The target is a type II toxin-antitoxin system death-on-curing family toxin from Enterococcus faecium.

Target sequence: MRYLSTKEIIKINAKVILRHSPGEMIGVKDANALDMAVKQPSQAVFNQELYPEVYEKAAILAINLAKKHPFHNGNKRTALVAMLLFLQWIVGNSGLELVDWFFIYFSLHNIYYTK

Starting nanobody binder, numbered sequentially along the chain: QVQLVESGGGLVQAGGSLRLSCAASGFTSEIIAIYWYRQAPGKEREWVAAIIVIVDAIRYADSVKGRFTISRDNAKNTVYLQMNSLKPEDTAVYYCNVETISPSGSVSSYWGQGTQVTVSA

Co-folded model of the target and the binder:
Amino acid sequence: MRYLSTKEIIKINAKVILRHSPGEMIGVKDANALDMAVKQPSQAVFNQELYPEVYEKAAILAINLAKKHPFHNGNKRTALVAMLLFLQWIVGNSGLELVDWFFIYFSLHNIYYTK
Amino acid sequence: QVQLVESGGGLVQAGGSLRLSCAASGFTSEIIAIYWYRQAPGKEREWVAAIIVIVDAIRYADSVKGRFTISRDNAKNTVYLQMNSLKPEDTAVYYCNVETISPSGSVSSYWGQGTQVTVSA
């Protein structure tokens, strides 16, 4: 299972703001909320994962990023991009490359579901 | 251990210039972003400028764009804010703020003590 790191999610947030709302402040607002959002998809108790299915992992990642507001700005767009990358339907095994970011950006541009 | 020390503030007439410095020491985690904030009496602290190290981007608040320049000297572990064409509205305490990330992914934020900038008409 390929989980997104905190550093990768911070990069996603910065790039989303630079592209979509370049006048808005970039940065982490709530470091504890960010840490929780990143770690919760892989959380386990008694060696049993709390979110065993990929869609459950993707959902909890997106929910925490969108609702807990770990960033000053761009939380909803960051949540969407992070979820899509985690589901691997664009990237496969290659990780976070610049080309992959352009793919995700175009998907976001055409499909914005949250207000 | 971690220290941020601002300097370079003072009294200056409108139209003048100042350069603020923020000397950083004791950092063992990767620096991911560096900010300047300011706070005028009776107002909330507001963002002024940023170096977003992790994506190599520099940003400014609209109120200072074209007048202020943020820069960094890695050899001296010092961040600068060059402030030109100063206005009375720029009067505030200026703070530097540094964000880091540990190898385990924990994000930490550090603040300096602030330096006073006063711009007389």

All structures here, and all judgments of whether binding rises, falls or holds, are computed rather than measured.

Trial 1. The binder's Ile54, in CDR2, rests against target Lys7, Ile10 and Lys11. Does mutating Ile54 to Val hurt or help binding?

Result: It is predicted to hurt, and the starting design remains the baseline, the best design so far. The variant cannot be placed reliably on the target. Valine is one carbon shorter, so it may fill this patch of helix less well.

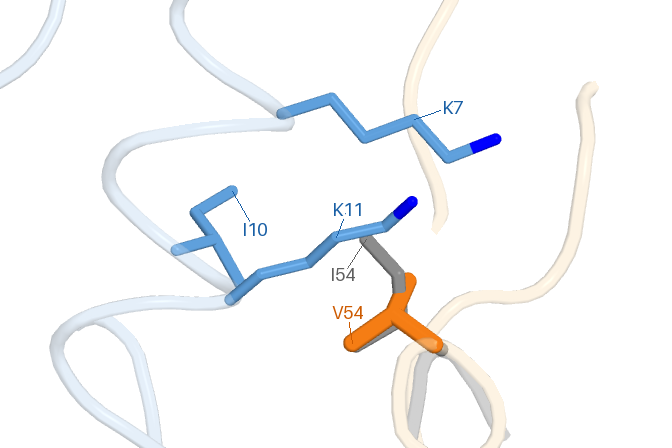
Ile54 to Val beside target Lys7, Ile10 and Lys11, with the old side chain gray, the new one orange and target residues blue. Throughout, dashed lines are the polar contacts of just the one model drawn; a bond that most other predictions lack is treated as absent in the text.

Trial 2. The binder's Ile52, also in CDR2, lies against Ile26 in a target loop. With Ile52 to Leu, is binding increased, decreased or unchanged?

Result: Greatly decreased, by prediction, so the baseline stays. No dependable binding arrangement emerges. The two side chains are equally large and similarly greasy but branch differently, which suggests that shape matters here.

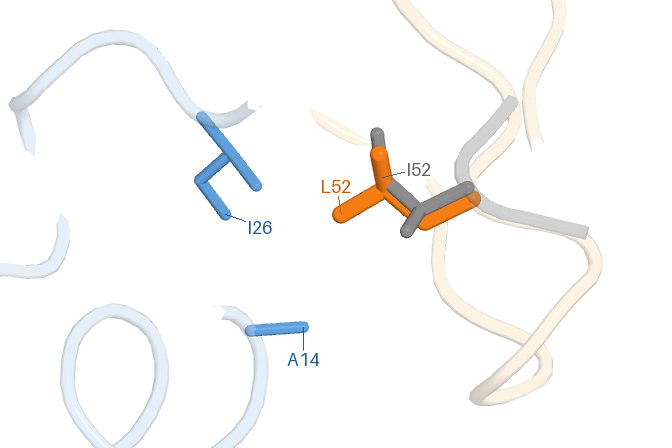
Ile52 to Leu, with target Ala14 and Ile26.

Trial 3. The binder's Ile52 contacts target Ile26, and its Ile101, in CDR3, contacts target Thr6 and Lys7. What is the effect of Ile52 to Tyr together with Ile101 to Leu?

Result: Positive in the prediction, and both mutations enter the baseline. Tyr52 keeps the contact with Ile26 and adds a hydrogen bond to its backbone, while Leu101 keeps the same partners. That bond is a plausible source of the gain, but neither mutation is tested alone.

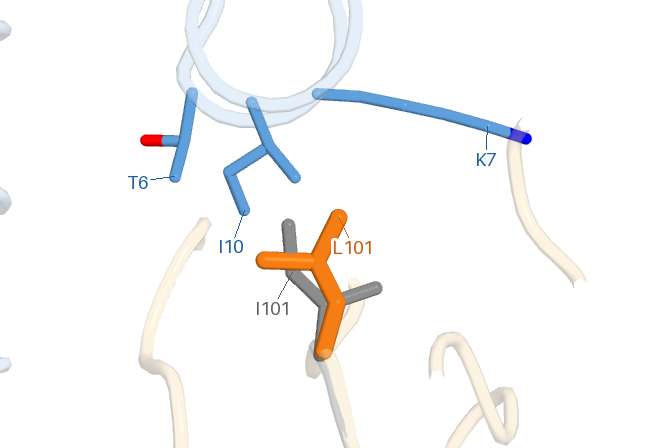
Ile101 to Leu, with target Thr6, Lys7 and Ile10.

Trial 4. The binder's Tyr52 lies against target Ile26 and bonds to its backbone, while Ser104 in CDR3 only grazes target Lys39. How does binding shift, if at all, with Tyr52 to Asp and Ser104 to Arg?

Result: Predicted binding shifts far downward, and the baseline stays. The variant has no reliable placement. Aspartate replaces a broad ring with a small charged group that probably suits Ile26 poorly, though this trial cannot separate the two mutations.

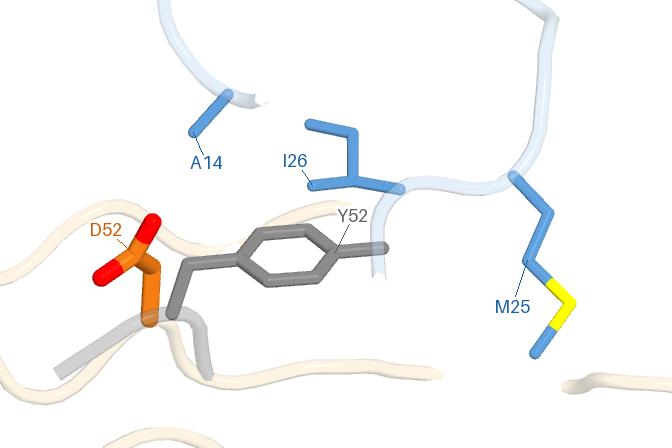
Tyr52 to Asp, laid onto the earlier design's pose, with target Ala14, Met25 and Ile26.

Trial 5. The binder's Ser106, in CDR3, has no lasting contact with the target. Does Ser106 to Arg hurt or help?

Result: It is predicted to help, and Arg106 joins the baseline. It forms a hydrogen bond to target Asn32 and a salt bridge with target Asp35. The long, positively charged side chain apparently reaches polar partners on this helix that serine could not.

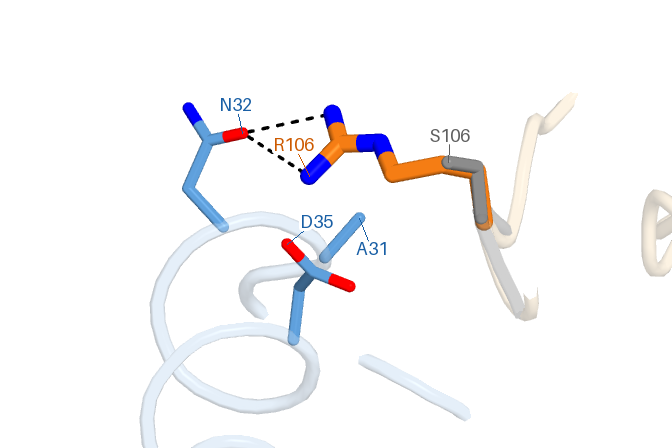
Ser106 to Arg, with target Ala31, Asn32 and Asp35.

Trial 6. The binder's Glu30, in CDR1, forms a salt bridge with target Lys7, and Val107, in CDR3, sits against target Val28. Do Glu30 to Thr and Val107 to Arg increase binding, decrease it or leave it unchanged?

Result: A large decrease is computed, and neither is kept. The binding arrangement becomes uncertain. Threonine cannot make the salt bridge, and arginine brings bulk and charge to a nonpolar contact, so either or both could be responsible.

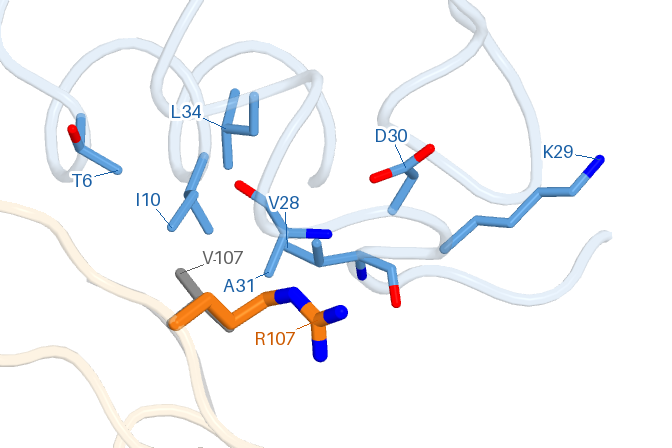
Val107 to Arg, laid onto the earlier design's pose, with target residues including Ile10, Val28, Ala31 and Leu34.

Trial 7. The backbone of the binder's Gly105, in CDR3, hydrogen bonds to target Thr6, and Val107 contacts target Val28. What effect do Gly105 to Arg and Val107 to Ile have?

Result: Strongly negative, by prediction, so the baseline stands. The variant finds no convincing position on the target. Both mutations add bulk, which may crowd this stretch of CDR3, but their separate effects are unknown.

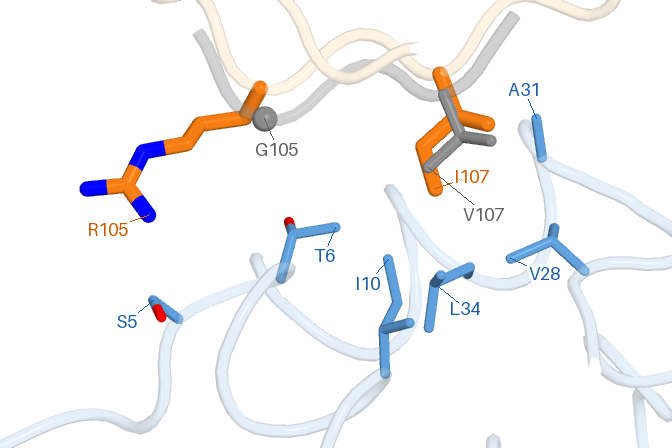
Val107 to Ile and Gly105 to Arg, with target residues including Thr6, Ile10, Val28 and Ala31.

Trial 8. In the current baseline, the binder's Tyr52 leans on target Ile26, and Glu99 in CDR3 just brushes target Val28. Which way, if any, does binding shift with Tyr52 to Val and Glu99 to Leu?

Result: It shifts downward in the prediction, and neither is kept. Val52 still meets Ile26, and Leu99 now rests on Val28. The binder's Tyr35 and Ala57 also gain contacts with target Met25 and Leu18, respectively. These additions do not explain the decline, which could come from losing the tyrosine ring, the acidic group or both.

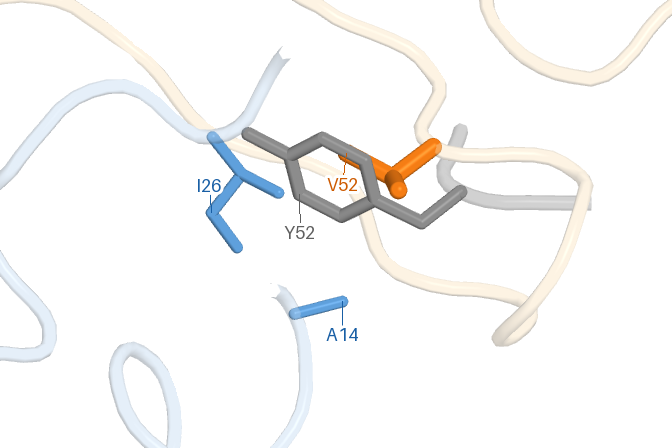
Tyr52 to Val, with target Ala14 and Ile26.

Trial 9. The binder's Arg59, in CDR2, lies along target Leu18. Does Arg59 to Ile hurt or help?

Result: Neither, as predicted binding is about the same, and Arg59 stays. Ile59 makes only glancing contact with target Leu18, Pro22, Glu24 and Ile26, while the binder's Ala57 settles against Leu18. Arginine's charge seems dispensable, but a purely nonpolar replacement offers no evident advantage.

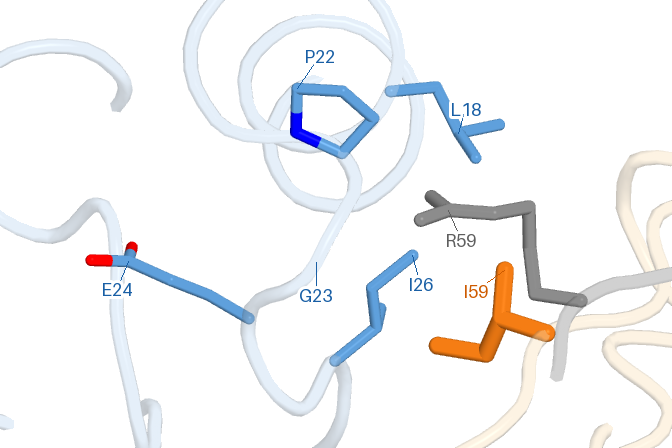
Arg59 to Ile, with target residues including Leu18, Pro22, Glu24 and Ile26.

Trial 10. The binder's Tyr35, in CDR1, hydrogen bonds to the backbone of target Ile26, and Val55, in CDR2, nestles against target Lys11, Ala14 and Lys15. With Tyr35 to Arg and Val55 to Leu, is binding increased, decreased or unchanged?

Result: Predicted binding is greatly decreased, and the baseline stays. No trustworthy complex emerges. Arginine may suit the nonpolar side chains of the target loop poorly, and leucine may be too long to fit against the helix. The pair leaves the cause unresolved.

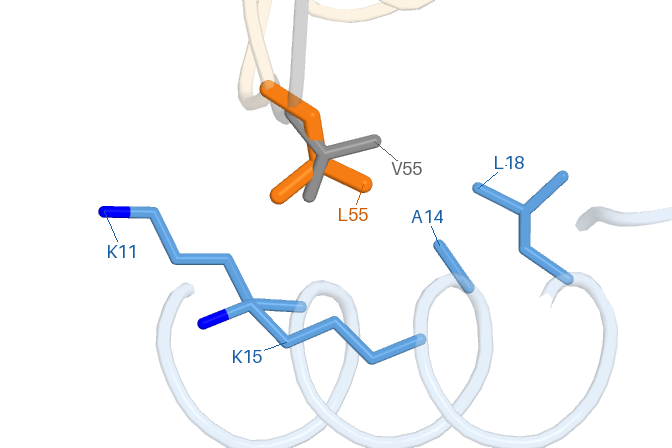
Val55 to Leu, with target Lys11, Ala14, Lys15 and Leu18.

Trial 11. The binder's Gly105 uses its backbone to hydrogen bond to target Thr6. What is the effect of Gly105 to His?

Result: Strongly negative in the prediction, so glycine stays. His105 touches Thr6, but the hydrogen bond is gone. Having no side chain, glycine probably allows a close approach or a backbone bend that larger residues disturb, which would also fit the arginine variant in trial 7.

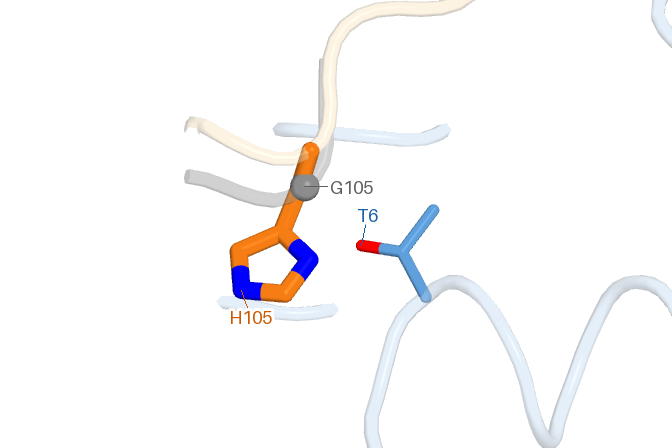
Gly105 to His, with target Thr6.

Trial 12. The binder's Tyr52 contacts target Ile26, and Val55 contacts target Lys11, Ala14 and Lys15. How does binding shift, if at all, with Tyr52 to Leu and Val55 to Met?

Result: It is predicted to shift far downward, and neither is kept. The variant's placement is unreliable. Leucine at 52 already fared badly alone in trial 2, so it could account for the loss. Methionine may also crowd the helix, but that is not isolated.

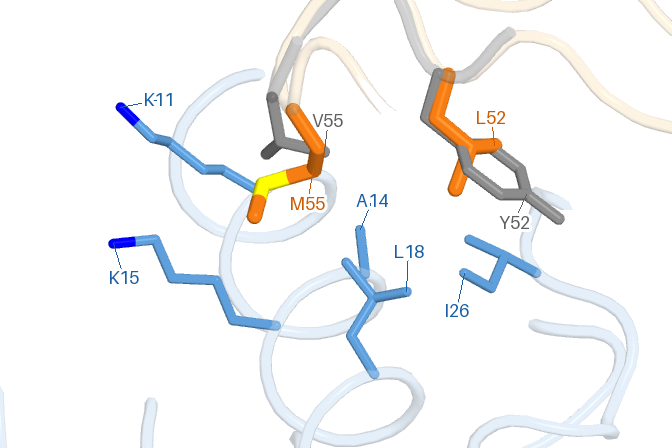
Val55 to Met and Tyr52 to Leu, with target Lys11, Ala14, Lys15, Leu18 and Ile26.

Trial 13. The binder's Ser104 has only a faint contact with target Lys39. Does Ser104 to Arg, on its own, hurt or help?

Result: Neither, by prediction, and Ser104 stays. Arginine also only skims Lys39, so this position probably lies at the edge of the interface. That points to Tyr52 to Asp as the likelier cause of the loss in trial 4, although the baseline has since changed.

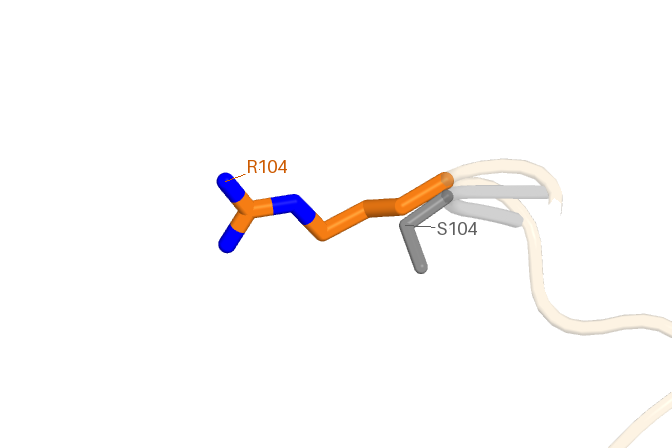
Ser104 to Arg, with no target residue close enough to be drawn.

Trial 14. The binder's Arg59 rests on target Leu18. With Arg59 to Gln, is binding increased, decreased or unchanged?

Result: An increase is predicted, and Gln59 joins the baseline. It hydrogen bonds to the backbone of target Pro22, Glu24 and Ile26 and lies against Ile26, while the binder's Tyr35 gains contact with target Met25. Glutamine's amide can both donate and accept hydrogen bonds, which likely suits this loop's exposed backbone. Arginine's side chain only donates, and isoleucine's does neither.

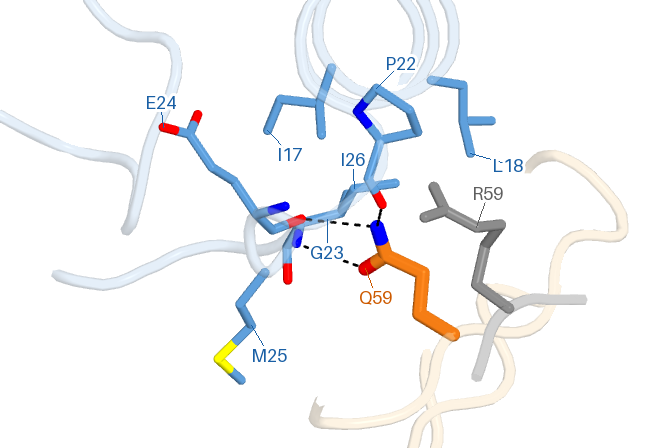
Arg59 to Gln, with target residues including Leu18, Pro22, Glu24, Met25 and Ile26.

Trial 15. The binder's Tyr35 now lies against target Met25. What is the effect of Tyr35 to Ser?

Result: About neutral in the prediction, and Tyr35 stays. Ser35 has no lasting target contact, so the ring seems to contribute little in this baseline. Perhaps the binder's framework residues Tyr37 and Trp47, which meet Met25 in the starting design, cover it well enough.

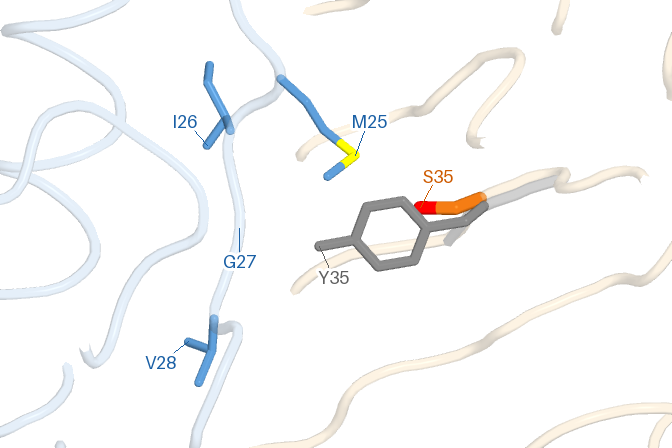
Tyr35 to Ser, with target Met25, Ile26, Gly27 and Val28.

Trial 16. The binder's Val107 sits against target Val28 and Ala31. Does binding shift with Val107 to Gly, and if so, which way?

Result: Predicted binding shifts far downward, and Val107 stays. Glycine loses Val28 and only grazes Ala31, and a new contact between the binder's Leu101 and target Ile10 does not compensate. Removing the side chain probably leaves a nonpolar gap and may loosen CDR3.

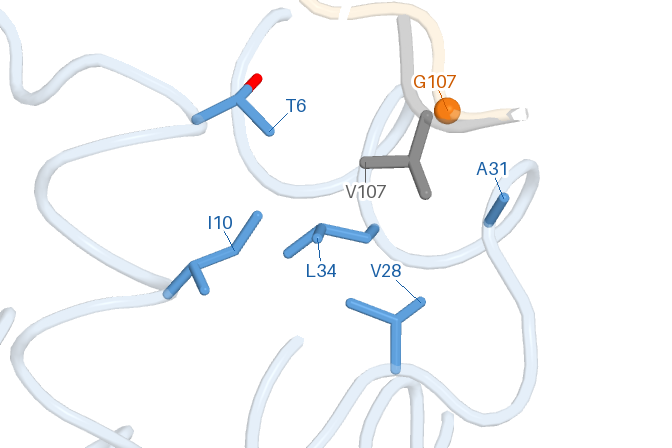
Val107 to Gly, with target Thr6, Ile10, Val28, Ala31 and Leu34.

Trial 17. The binder's Val53, in CDR2, has no persistent target contact, and Glu99 lightly touches target Val28. Do Val53 to Pro and Glu99 to Asp hurt or help?

Result: They are predicted to help, and both enter the baseline. Pro53 makes no steady contact either, and Asp99 still only brushes Val28, so the contacts do not explain the gain. Proline may stiffen CDR2 in a useful shape, but neither mutation is tested alone.

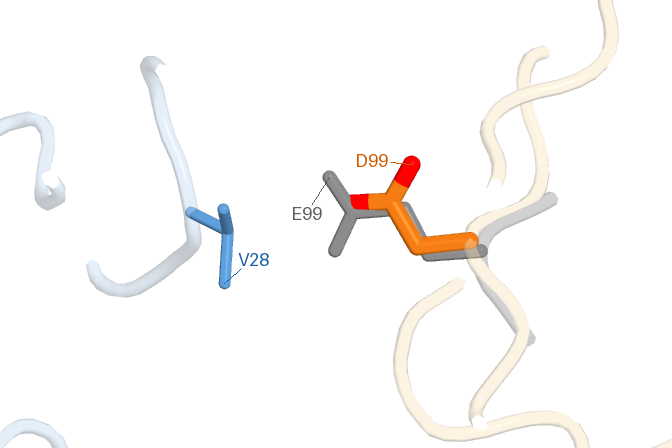
Glu99 to Asp, with target Val28.

This baseline is the best design overall, with a confidently modelled interface and far better predicted binding than the start. It carries Ile52 to Tyr, Val53 to Pro, Arg59 to Gln, Glu99 to Asp, Ile101 to Leu and Ser106 to Arg.

Final sequence: QVQLVESGGGLVQAGGSLRLSCAASGFTSEIIAIYWYRQAPGKEREWVAAIYPIVDAIQYADSVKGRFTISRDNAKNTVYLQMNSLKPEDTAVYYCNVDTLSPSGRVSSYWGQGTQVTVSA

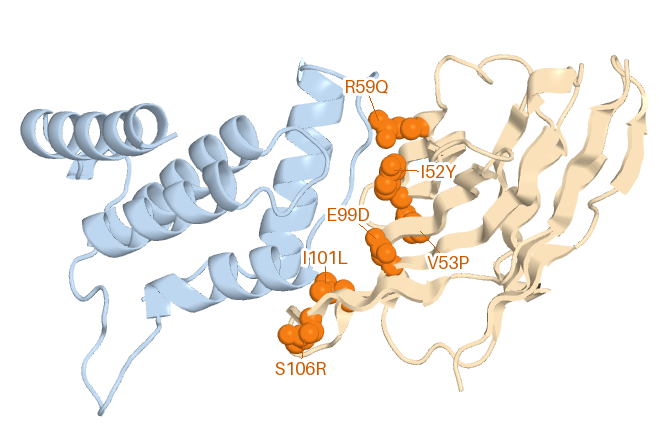
The whole final complex, with the target pale blue, the binder pale orange and side chains that differ from the start as orange spheres.

The predictions favor a binder that pairs closely fitted nonpolar side chains with well-placed polar groups. At the target loop from Pro22 to Ile26, they favor partners for the backbone: glutamine at binder position 59, and tyrosine at 52, which also covers Ile26. Against the target helix from Thr6 to Leu18, the favored design has Ile54, Val55, Ala57 and Leu101, with Glu30 pairing with target Lys7. In CDR3, the predictions favor glycine at 105 for its backbone bond to target Thr6, arginine at 106 for target Asp35, and valine at 107 for target Val28 and Ala31. Pro53 and Asp99 are favored as a pair. Binder Tyr37 and Trp47 contact target Met25 but were never varied, while position 35 tolerates serine and 104 tolerates arginine.

The predictions argue against shortening the binder's Ile54, putting leucine at 52, adding a bulky side chain at 105 or removing the one at 107. Aspartate or valine at 52, longer residues at 55, threonine at 30, leucine at 99, arginine at 35 and larger residues at 107 also call for caution, though each fared poorly only alongside another mutation.